# Minibinder mutations against SigX

The target is the ECF RNA polymerase sigma factor SigX from Pseudomonadota.

Target sequence: MEKKDKNLYFKNLAIQAQEGDEACYRELLLNIADILRPFINKHTFNKDNTEDILQDVLVGVHRALHTYNPKYSFITWSYAICRYKMIDYIRKYQKITDHEINNDEYIETFCADETNSIDEGFDEDLQIALDALPERQRQVVLMLKVNEYSVKEVSKELKISVANVKTTAHRAYKSLREKLQKDR

Starting binder: PTEEDIKRILDILSILLKYFVRQKRKAKGDPNAELSVDEWEEILHLLGSILKVQIADAEERNRQ

Folding the sequences together gives this model.
């Protein structure tokens, strides 16, 4: 199955699962599990944990399914949830080994198999850009991009005007783009 | 959310940005290629779903 056909297959299952089709939901989870399992196994230091981590990821997929936007790839979306769940596992393993890292292999394998997958300058630039955002801007951006928070809901939750939410989000997006577009 | 939860979210944001920037720069053959508005929106959509997972995890911890 070509990658484009796989993306369409998962998208269609996810839409039907969001509409309450239990058979499509079970098929979705079984098939995404088969995609995620090799990735989890590749990046876990203890292979015996692969199935436990996978179950935790699938619970996350289950709980967040209604936030999935079919405009985007379901496979990419699932990997993002998977990476989020695995970060604590990777950090726990590093702490247990007393911060003894065998080499760059741990870092490169987690960040996928891309050339220069780990860029210390990019990590620092990203952290600086996020830390440079006022807390309100960071809050607004995160809340707005959760499918459950509309501009009106953010306005109500943070007790600021709808116009202020929109302006704050726009400033945050502009600041992130400017700081991350600025190379060195 | 705890400080640990926030740190997890920031780490995954870093990983997602690196992934999307690298894919774009590779596809364009331009080491200075920048993310489009649509690509930023996808990253923020992913973070929104992750936040939902984090909130659900926090609620489960509060039950048991």
């Amino acid at each position: 199955m070509e990658k484009k056909d796989k993306n369409l297959y998962f998208k269609n299952l996810a839409i039907q699962a969001q509409e309450g089709d239990e058979a499509c939901y079970r098929e979705l989870l079984l098939n995404i599990a088969d995609i995620l399992r090799p990735f989890i196994n590749k990046h876990t230091f203890n292979k015996d944990n692969t199935e436990d981590i996978l179950q935790d990821v699938l619970v996350g997929v289950h709980r967040a399914l209604h936030t999935y936007n079919p405009k985007y790839s379901f496979i990419t979306w699932s990997y993002a949830i998977c990476r989020y769940k695995m970060i604590d596992y990777i950090r726990k393993y590093q702490k247990i080994t007393d911060h003894e890292i065998n080499n760059d292999e741990y870092i490169e394998t987690f960040c996928a198999d891309e050339t220069n997958s780990i860029d210390e300058g990019f990590d620092e630039d990203l952290q600086i850009a996020l830390d440079a955002l006022p807390e309100r801007q960071r809050q607004v951006v995160l809340m707005l991009k959760v499918n459950e928070y509309s501009v009106k809901e953010v306005s109500k939750e943070l007790k600021i005007s709808v116009a202020n939410v929109k302006t704050t989000a726009h400033r945050a997006y502009k600041s992130l783009r400017e700081k991350l577009q600025k190379d060195r | 959310p705890t400080e640990e939860d926030i740190k997890r979210i920031l780490d995954i944001l870093s990983i997602l940005l690196k992934y999307f920037v690298r894919q774009k720069r590779k596809a364009k053959g331009d080491p200075n290629a920048e993310l489009s508005v649509d690509e930023w929106e996808e990253i923020l959509h992913l973070l929104g779903s992750i936040l939902k997972v984090q909130i659900a995890d926090a609620e489960e911890r509060n039950r048991q």

All structures and outcomes here come from computer prediction, with no assay behind them.

## Lys52Tyr and Ala56Leu

In binder helix 2, Lys52 lies against target Ala64, His66 and Thr67 and pairs with Glu148, while Ala56 touches target Arg63. The mutant is expected to enhance affinity greatly and becomes the template for further mutations.

The pose shifts and the Glu148 contact disappears, but Tyr52 and Leu56 keep the other partners. The ring and branched chain may cover this patch more fully, though their contributions cannot be separated.

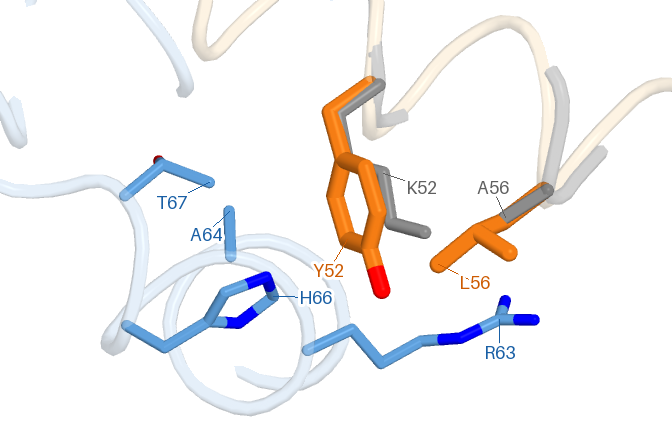
Lys52Tyr and Ala56Leu (old side chains gray, new orange) beside target Arg63, Ala64, His66 and Thr67 (blue). Throughout, dashed lines are the polar contacts of just the one model drawn; some don't hold up in repeat predictions, and the text doesn't count them.

## Ser49Val and Ile50Arg

Ser49 in binder helix 2 hydrogen-bonds to target Thr67 and Trp77, and its neighbour Ile50 rests on target Ala80 and Tyr84. This pair is expected to reduce affinity sharply.

The mutant cannot be placed reliably on the target. Removing a bonding hydroxyl and putting charge into a hydrophobic contact are both plausible causes.

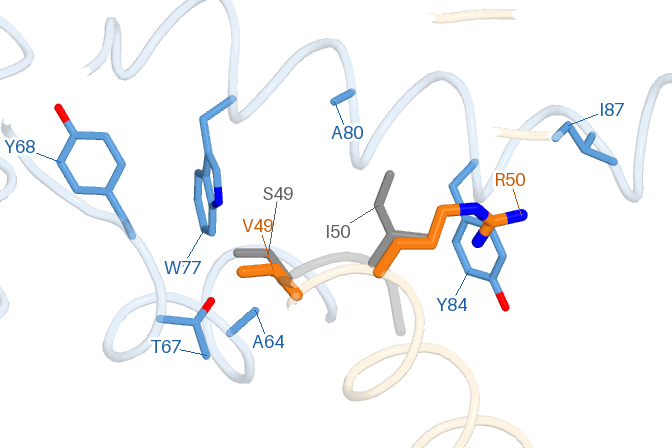
Ser49Val and Ile50Arg overlaid on the template's pose, near target Thr67, Trp77, Ala80 and Tyr84.

## Arg8Glu and Asp11Glu

On binder helix 1, Arg8 touches target Tyr84 and forms a salt bridge with Asp88, while Asp11 pairs with target Arg91. Together the mutations are expected to reduce affinity.

Glu11 preserves its bridge, but Glu8 puts negative charge beside target Asp88, suggesting repulsion.

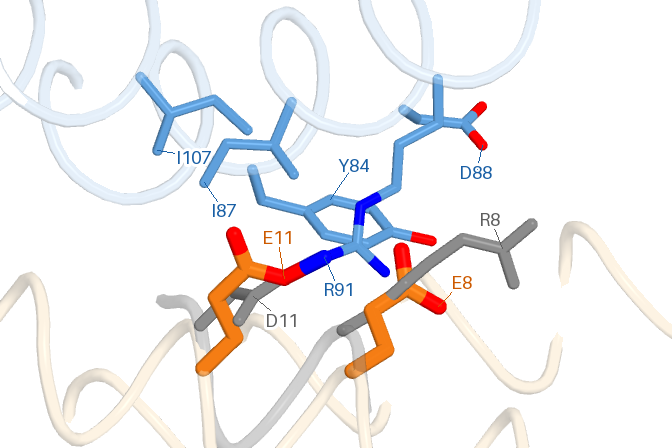
Arg8Glu and Asp11Glu with target Tyr84, Asp88 and Arg91.

## Ile15Phe and Val53Ser

Ile15 in binder helix 1 contacts target Ile87, Ile107 and Cys111; Val53 in helix 2 meets target Gly60 and Tyr84. A large reduction in affinity is expected.

In a shifted pose, Phe15 lies against target Arg83, Tyr84 and Ile87, and Ser53 retains only target Gly60. The ring may displace the helix while serine leaves its site underfilled.

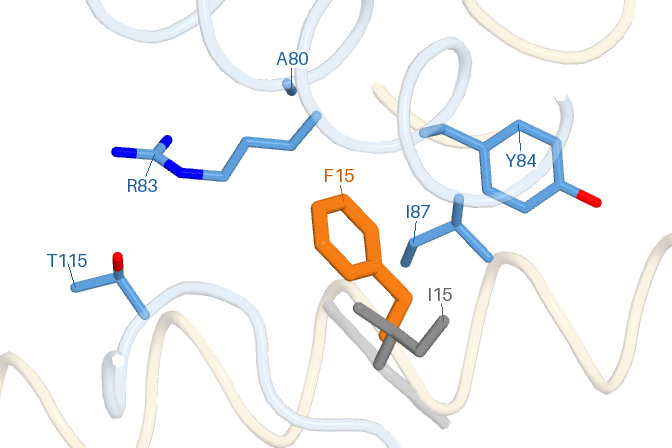
Ile15Phe with target Arg83, Tyr84 and Ile87.

## Ile12Tyr and Glu42Leu

Binder Ile12 (helix 1) sits among target Arg83, Tyr84 and Ile87, and Glu42 (helix 2) leans on target Tyr72. The mutant is expected to reduce affinity.

Leu42 keeps its partner, but Tyr12 reaches only target Tyr84. The binder moves and loses salt bridges to target Asp88 and Glu108, perhaps because the ring fits poorly.

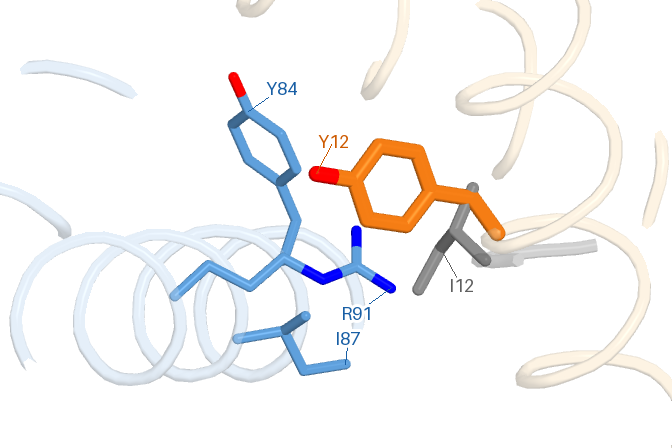
Ile12Tyr with target Tyr84, Ile87 and Arg91.

## Glu42Ile and Glu60Val

Both glutamates belong to binder helix 2, where Glu42 touches target Tyr72 and Glu60 pairs with target Arg63. Replacing them is expected to reduce affinity greatly.

Ile42 still meets target Tyr72 in an altered pose, whereas Val60 only grazes target Arg63. The lost salt bridge probably contributes.

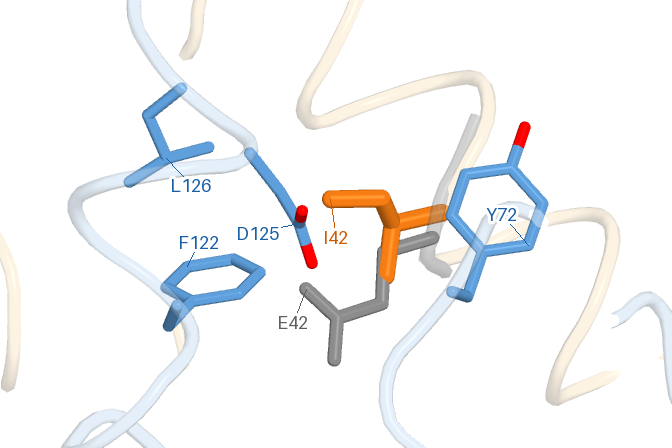
Glu42Ile with target Tyr72, Phe122, Asp125 and Leu126.

## Arg8Ile and Ala27Val

In binder helix 1, Arg8 engages target Tyr84 and Asp88, while Ala27 has no stable partner. The expected effect is reduced affinity.

Val27 also lacks a partner. Ile8 contacts target Tyr84, Ile87, Asp88 and Arg91 as the pose shifts, but this broader packing apparently cannot offset the lost salt bridges to target Asp88 and Glu108.

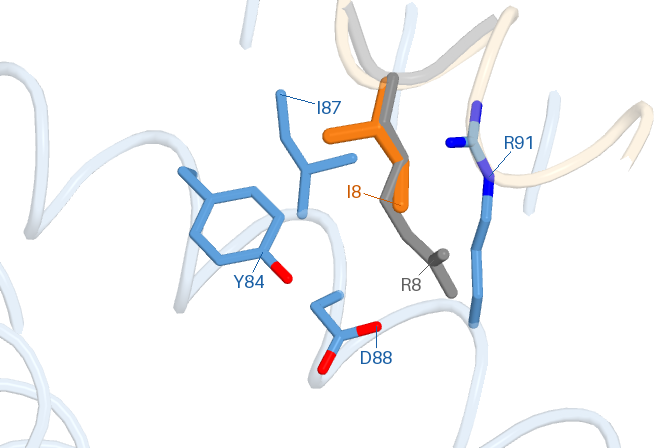
Arg8Ile with target Tyr84, Ile87, Asp88 and Arg91.

## Glu4Tyr and Asp57Tyr

Binder Glu4 (helix 1) makes no lasting contact, and Asp57 (helix 2) pairs with target Lys85. The two tyrosines are expected to reduce affinity substantially.

Tyr4 stays unengaged. Tyr57 hydrogen-bonds to the target backbone at Asp56 and Gly60 and lies against Tyr84 and Lys85. The binder shifts, and losing the charge pair likely outweighs these contacts.

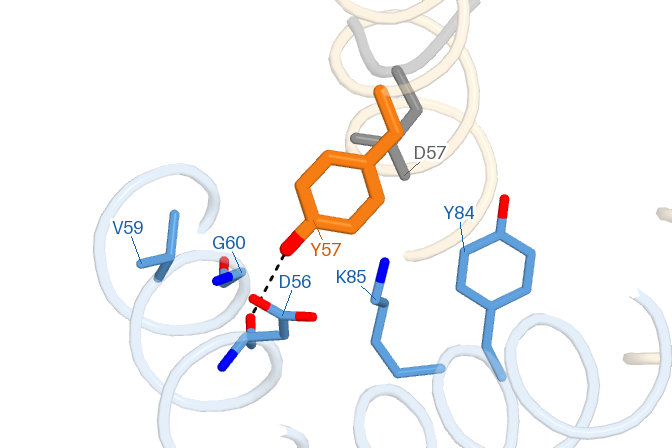
Asp57Tyr with target Asp56, Gly60, Tyr84 and Lys85.

## Ile15Met and Tyr19His

Along binder helix 1, Ile15 touches target Ile87, Ile107 and Cys111, and Tyr19 touches target Glu114. This mutant is expected to reduce affinity.

With the binder repositioned, Met15 trades both target isoleucines for Arg83, which binder His19 merely brushes. Poorer hydrophobic packing is a likely cause.

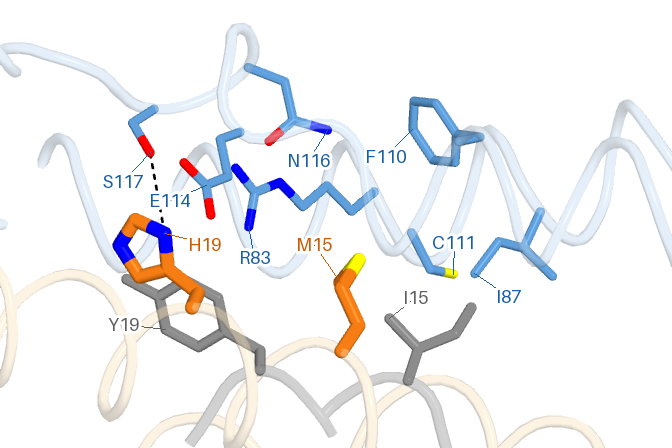
Ile15Met and Tyr19His with target Arg83, Ile87, Cys111 and Glu114.

## Ile50Thr and Val53Leu

Ile50 and Val53 in binder helix 2 share target Tyr84 and touch target Ala80 and Gly60, respectively. A reduction in affinity is expected.

The pose changes, and Thr50 loses target Ala80 while Leu53 adds target Ala64 and Ile81. Threonine may be too small and polar at position 50, or leucine too bulky at 53.

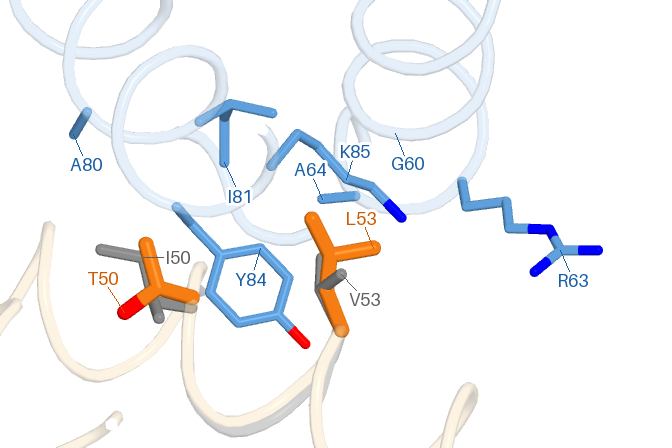
Ile50Thr and Val53Leu with target Gly60, Ala64, Ala80, Ile81 and Tyr84.

## Arg8Ser and Glu42Gln

These mutations remove two binder charges: Arg8, beside target Tyr84 and Asp88, and Glu42, against target Tyr72. They are expected to reduce affinity strongly.

Ser8 hydrogen-bonds to target Arg91, probably a poor exchange for a salt bridge. Gln42 keeps its contact, so any cost there may lie in the missing charge.

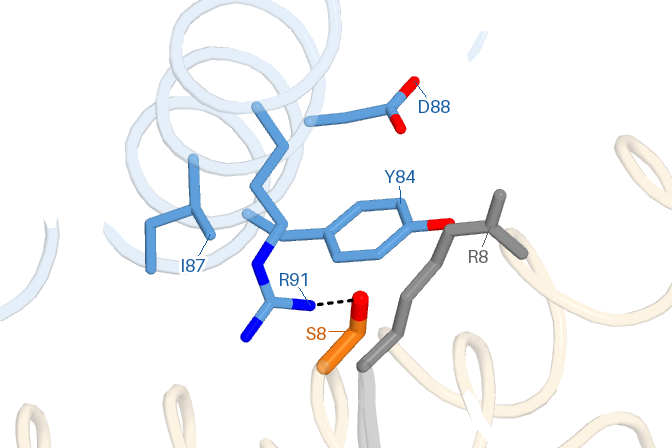
Arg8Ser with target Tyr84, Asp88 and Arg91.

## Gly29Trp and Glu42Trp

Gly29 lies in the binder's loop without a consistent partner, and Glu42 rests on target Tyr72. Tryptophan at both is expected to reduce affinity greatly.

Trp29 finds no partner, Trp42 touches target Tyr72 and Thr76, and binder His45 loses target Trp77. Crowding near His45 or strain from replacing a flexible glycine could be responsible.

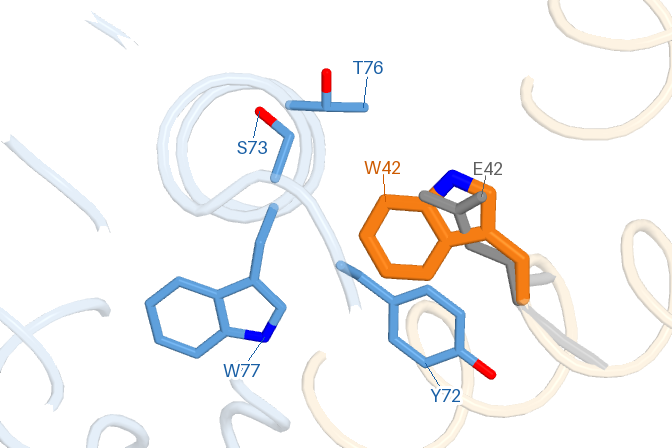
Glu42Trp with target Tyr72, Thr76 and Trp77.

## Ile50Met and Val53Ser

Binder Ile50 covers target Ala80 and Tyr84, while Val53 spans target Gly60 and Tyr84. Sharply reduced affinity is expected for this mutant.

Met50 keeps both partners, but Ser53 loses target Gly60 and the pose shifts. Both Ser53 mutants fare poorly, hinting that serine is too small, although neither isolates it.

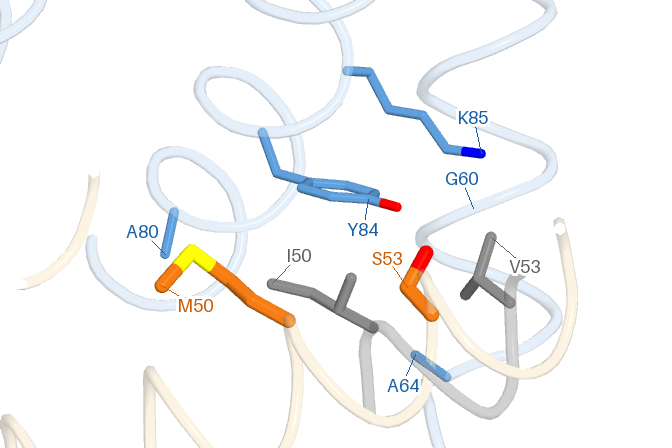
Ile50Met and Val53Ser with target Gly60, Ala80 and Tyr84.

## Gln23Phe and Val53Thr

In the template, Gln23 (helix 1) has no persistent contact, and Val53 touches target Gly60 and Tyr84. The mutant is expected to enhance affinity and becomes the new template.

Phe23 reaches target loop residues Ile118 and Asp119, while Thr53 retains target Tyr84. Binder Leu16 gains target Tyr84 and Ile87 as some other helix 1 contacts lapse. The ring plausibly adds useful packing while threonine preserves valine's branched shape.

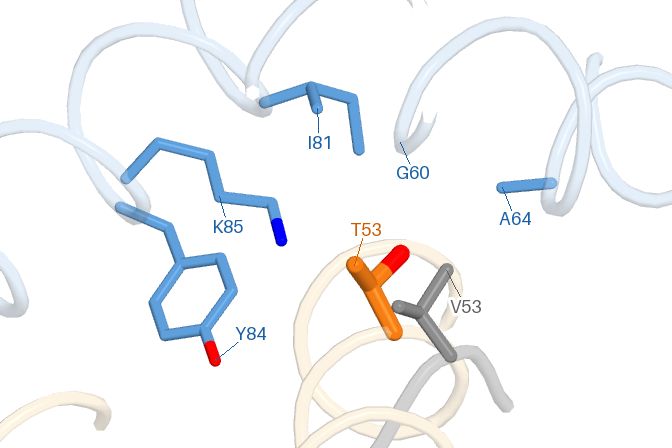
Val53Thr with target Gly60, Ile81 and Tyr84.

## Tyr19His and Phe23Glu

Binder Tyr19 now hydrogen-bonds to target Arg83 and touches Cys111, while Phe23 lies on target Ile118 and Asp119. Changing both is expected to reduce affinity.

The binder shifts, His19 hydrogen-bonds to target Glu114, and Glu23 finds no stable partner. Lost aromatic packing, and perhaps repulsion from this acidic target loop, may explain the result.

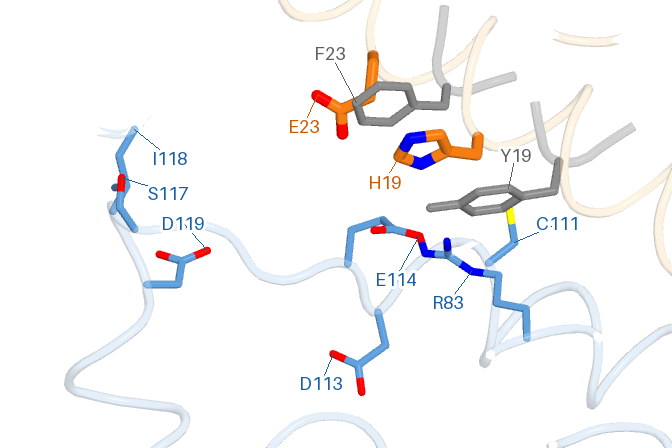
Tyr19His and Phe23Glu with target Arg83, Cys111, Glu114, Ile118 and Asp119.

## Gln23Phe, Lys52Tyr, Val53Thr and Ala56Leu combined

The best design carries only these four mutations, which are expected to enhance affinity greatly over the start. Its interface is predicted with confidence.

Final binder: PTEEDIKRILDILSILLKYFVRFKRKAKGDPNAELSVDEWEEILHLLGSILYTQILDAEERNRQ

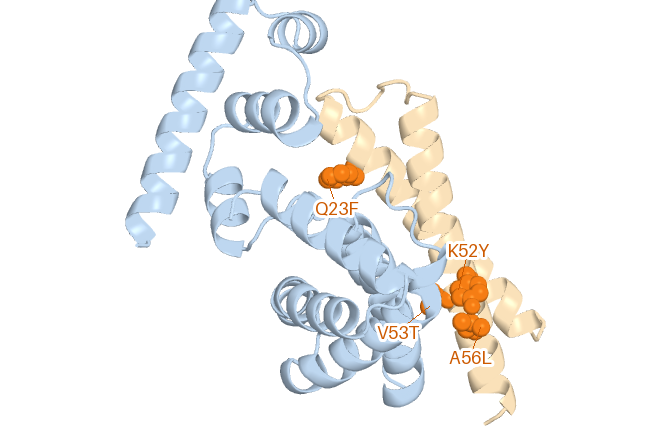
The final complex, with the target pale blue, the binder pale orange and the mutated side chains as orange spheres.

On binder helix 2, the predictions favor aromatic Tyr52 and aliphatic Leu56 against the target's Arg63 to Thr67 stretch, hydrophobic Ile50, and a compact, branched residue at 53. His45 and the Ser49 hydroxyl engage target Trp77. Acidic residues suit positions 57 and 60, facing target Lys85 and Arg63. Glu42 also appears preferred, although its contacts do not explain why.

On binder helix 1, they favor aliphatic residues at 12, 15 and 16, aromatics at 19 and 23, and an acid at 11 facing target Arg91. Every mutant replacing Arg8 fares worse, though its bridge to target Asp88 is absent from the final model.

Because all mutations come in pairs, these preferences are inferences. The predictions argue against removing the helix 2 salt bridges to target Arg63 and Lys85, placing rings at binder positions 12 or 15, putting polar residues at 50, or shrinking 53 to serine.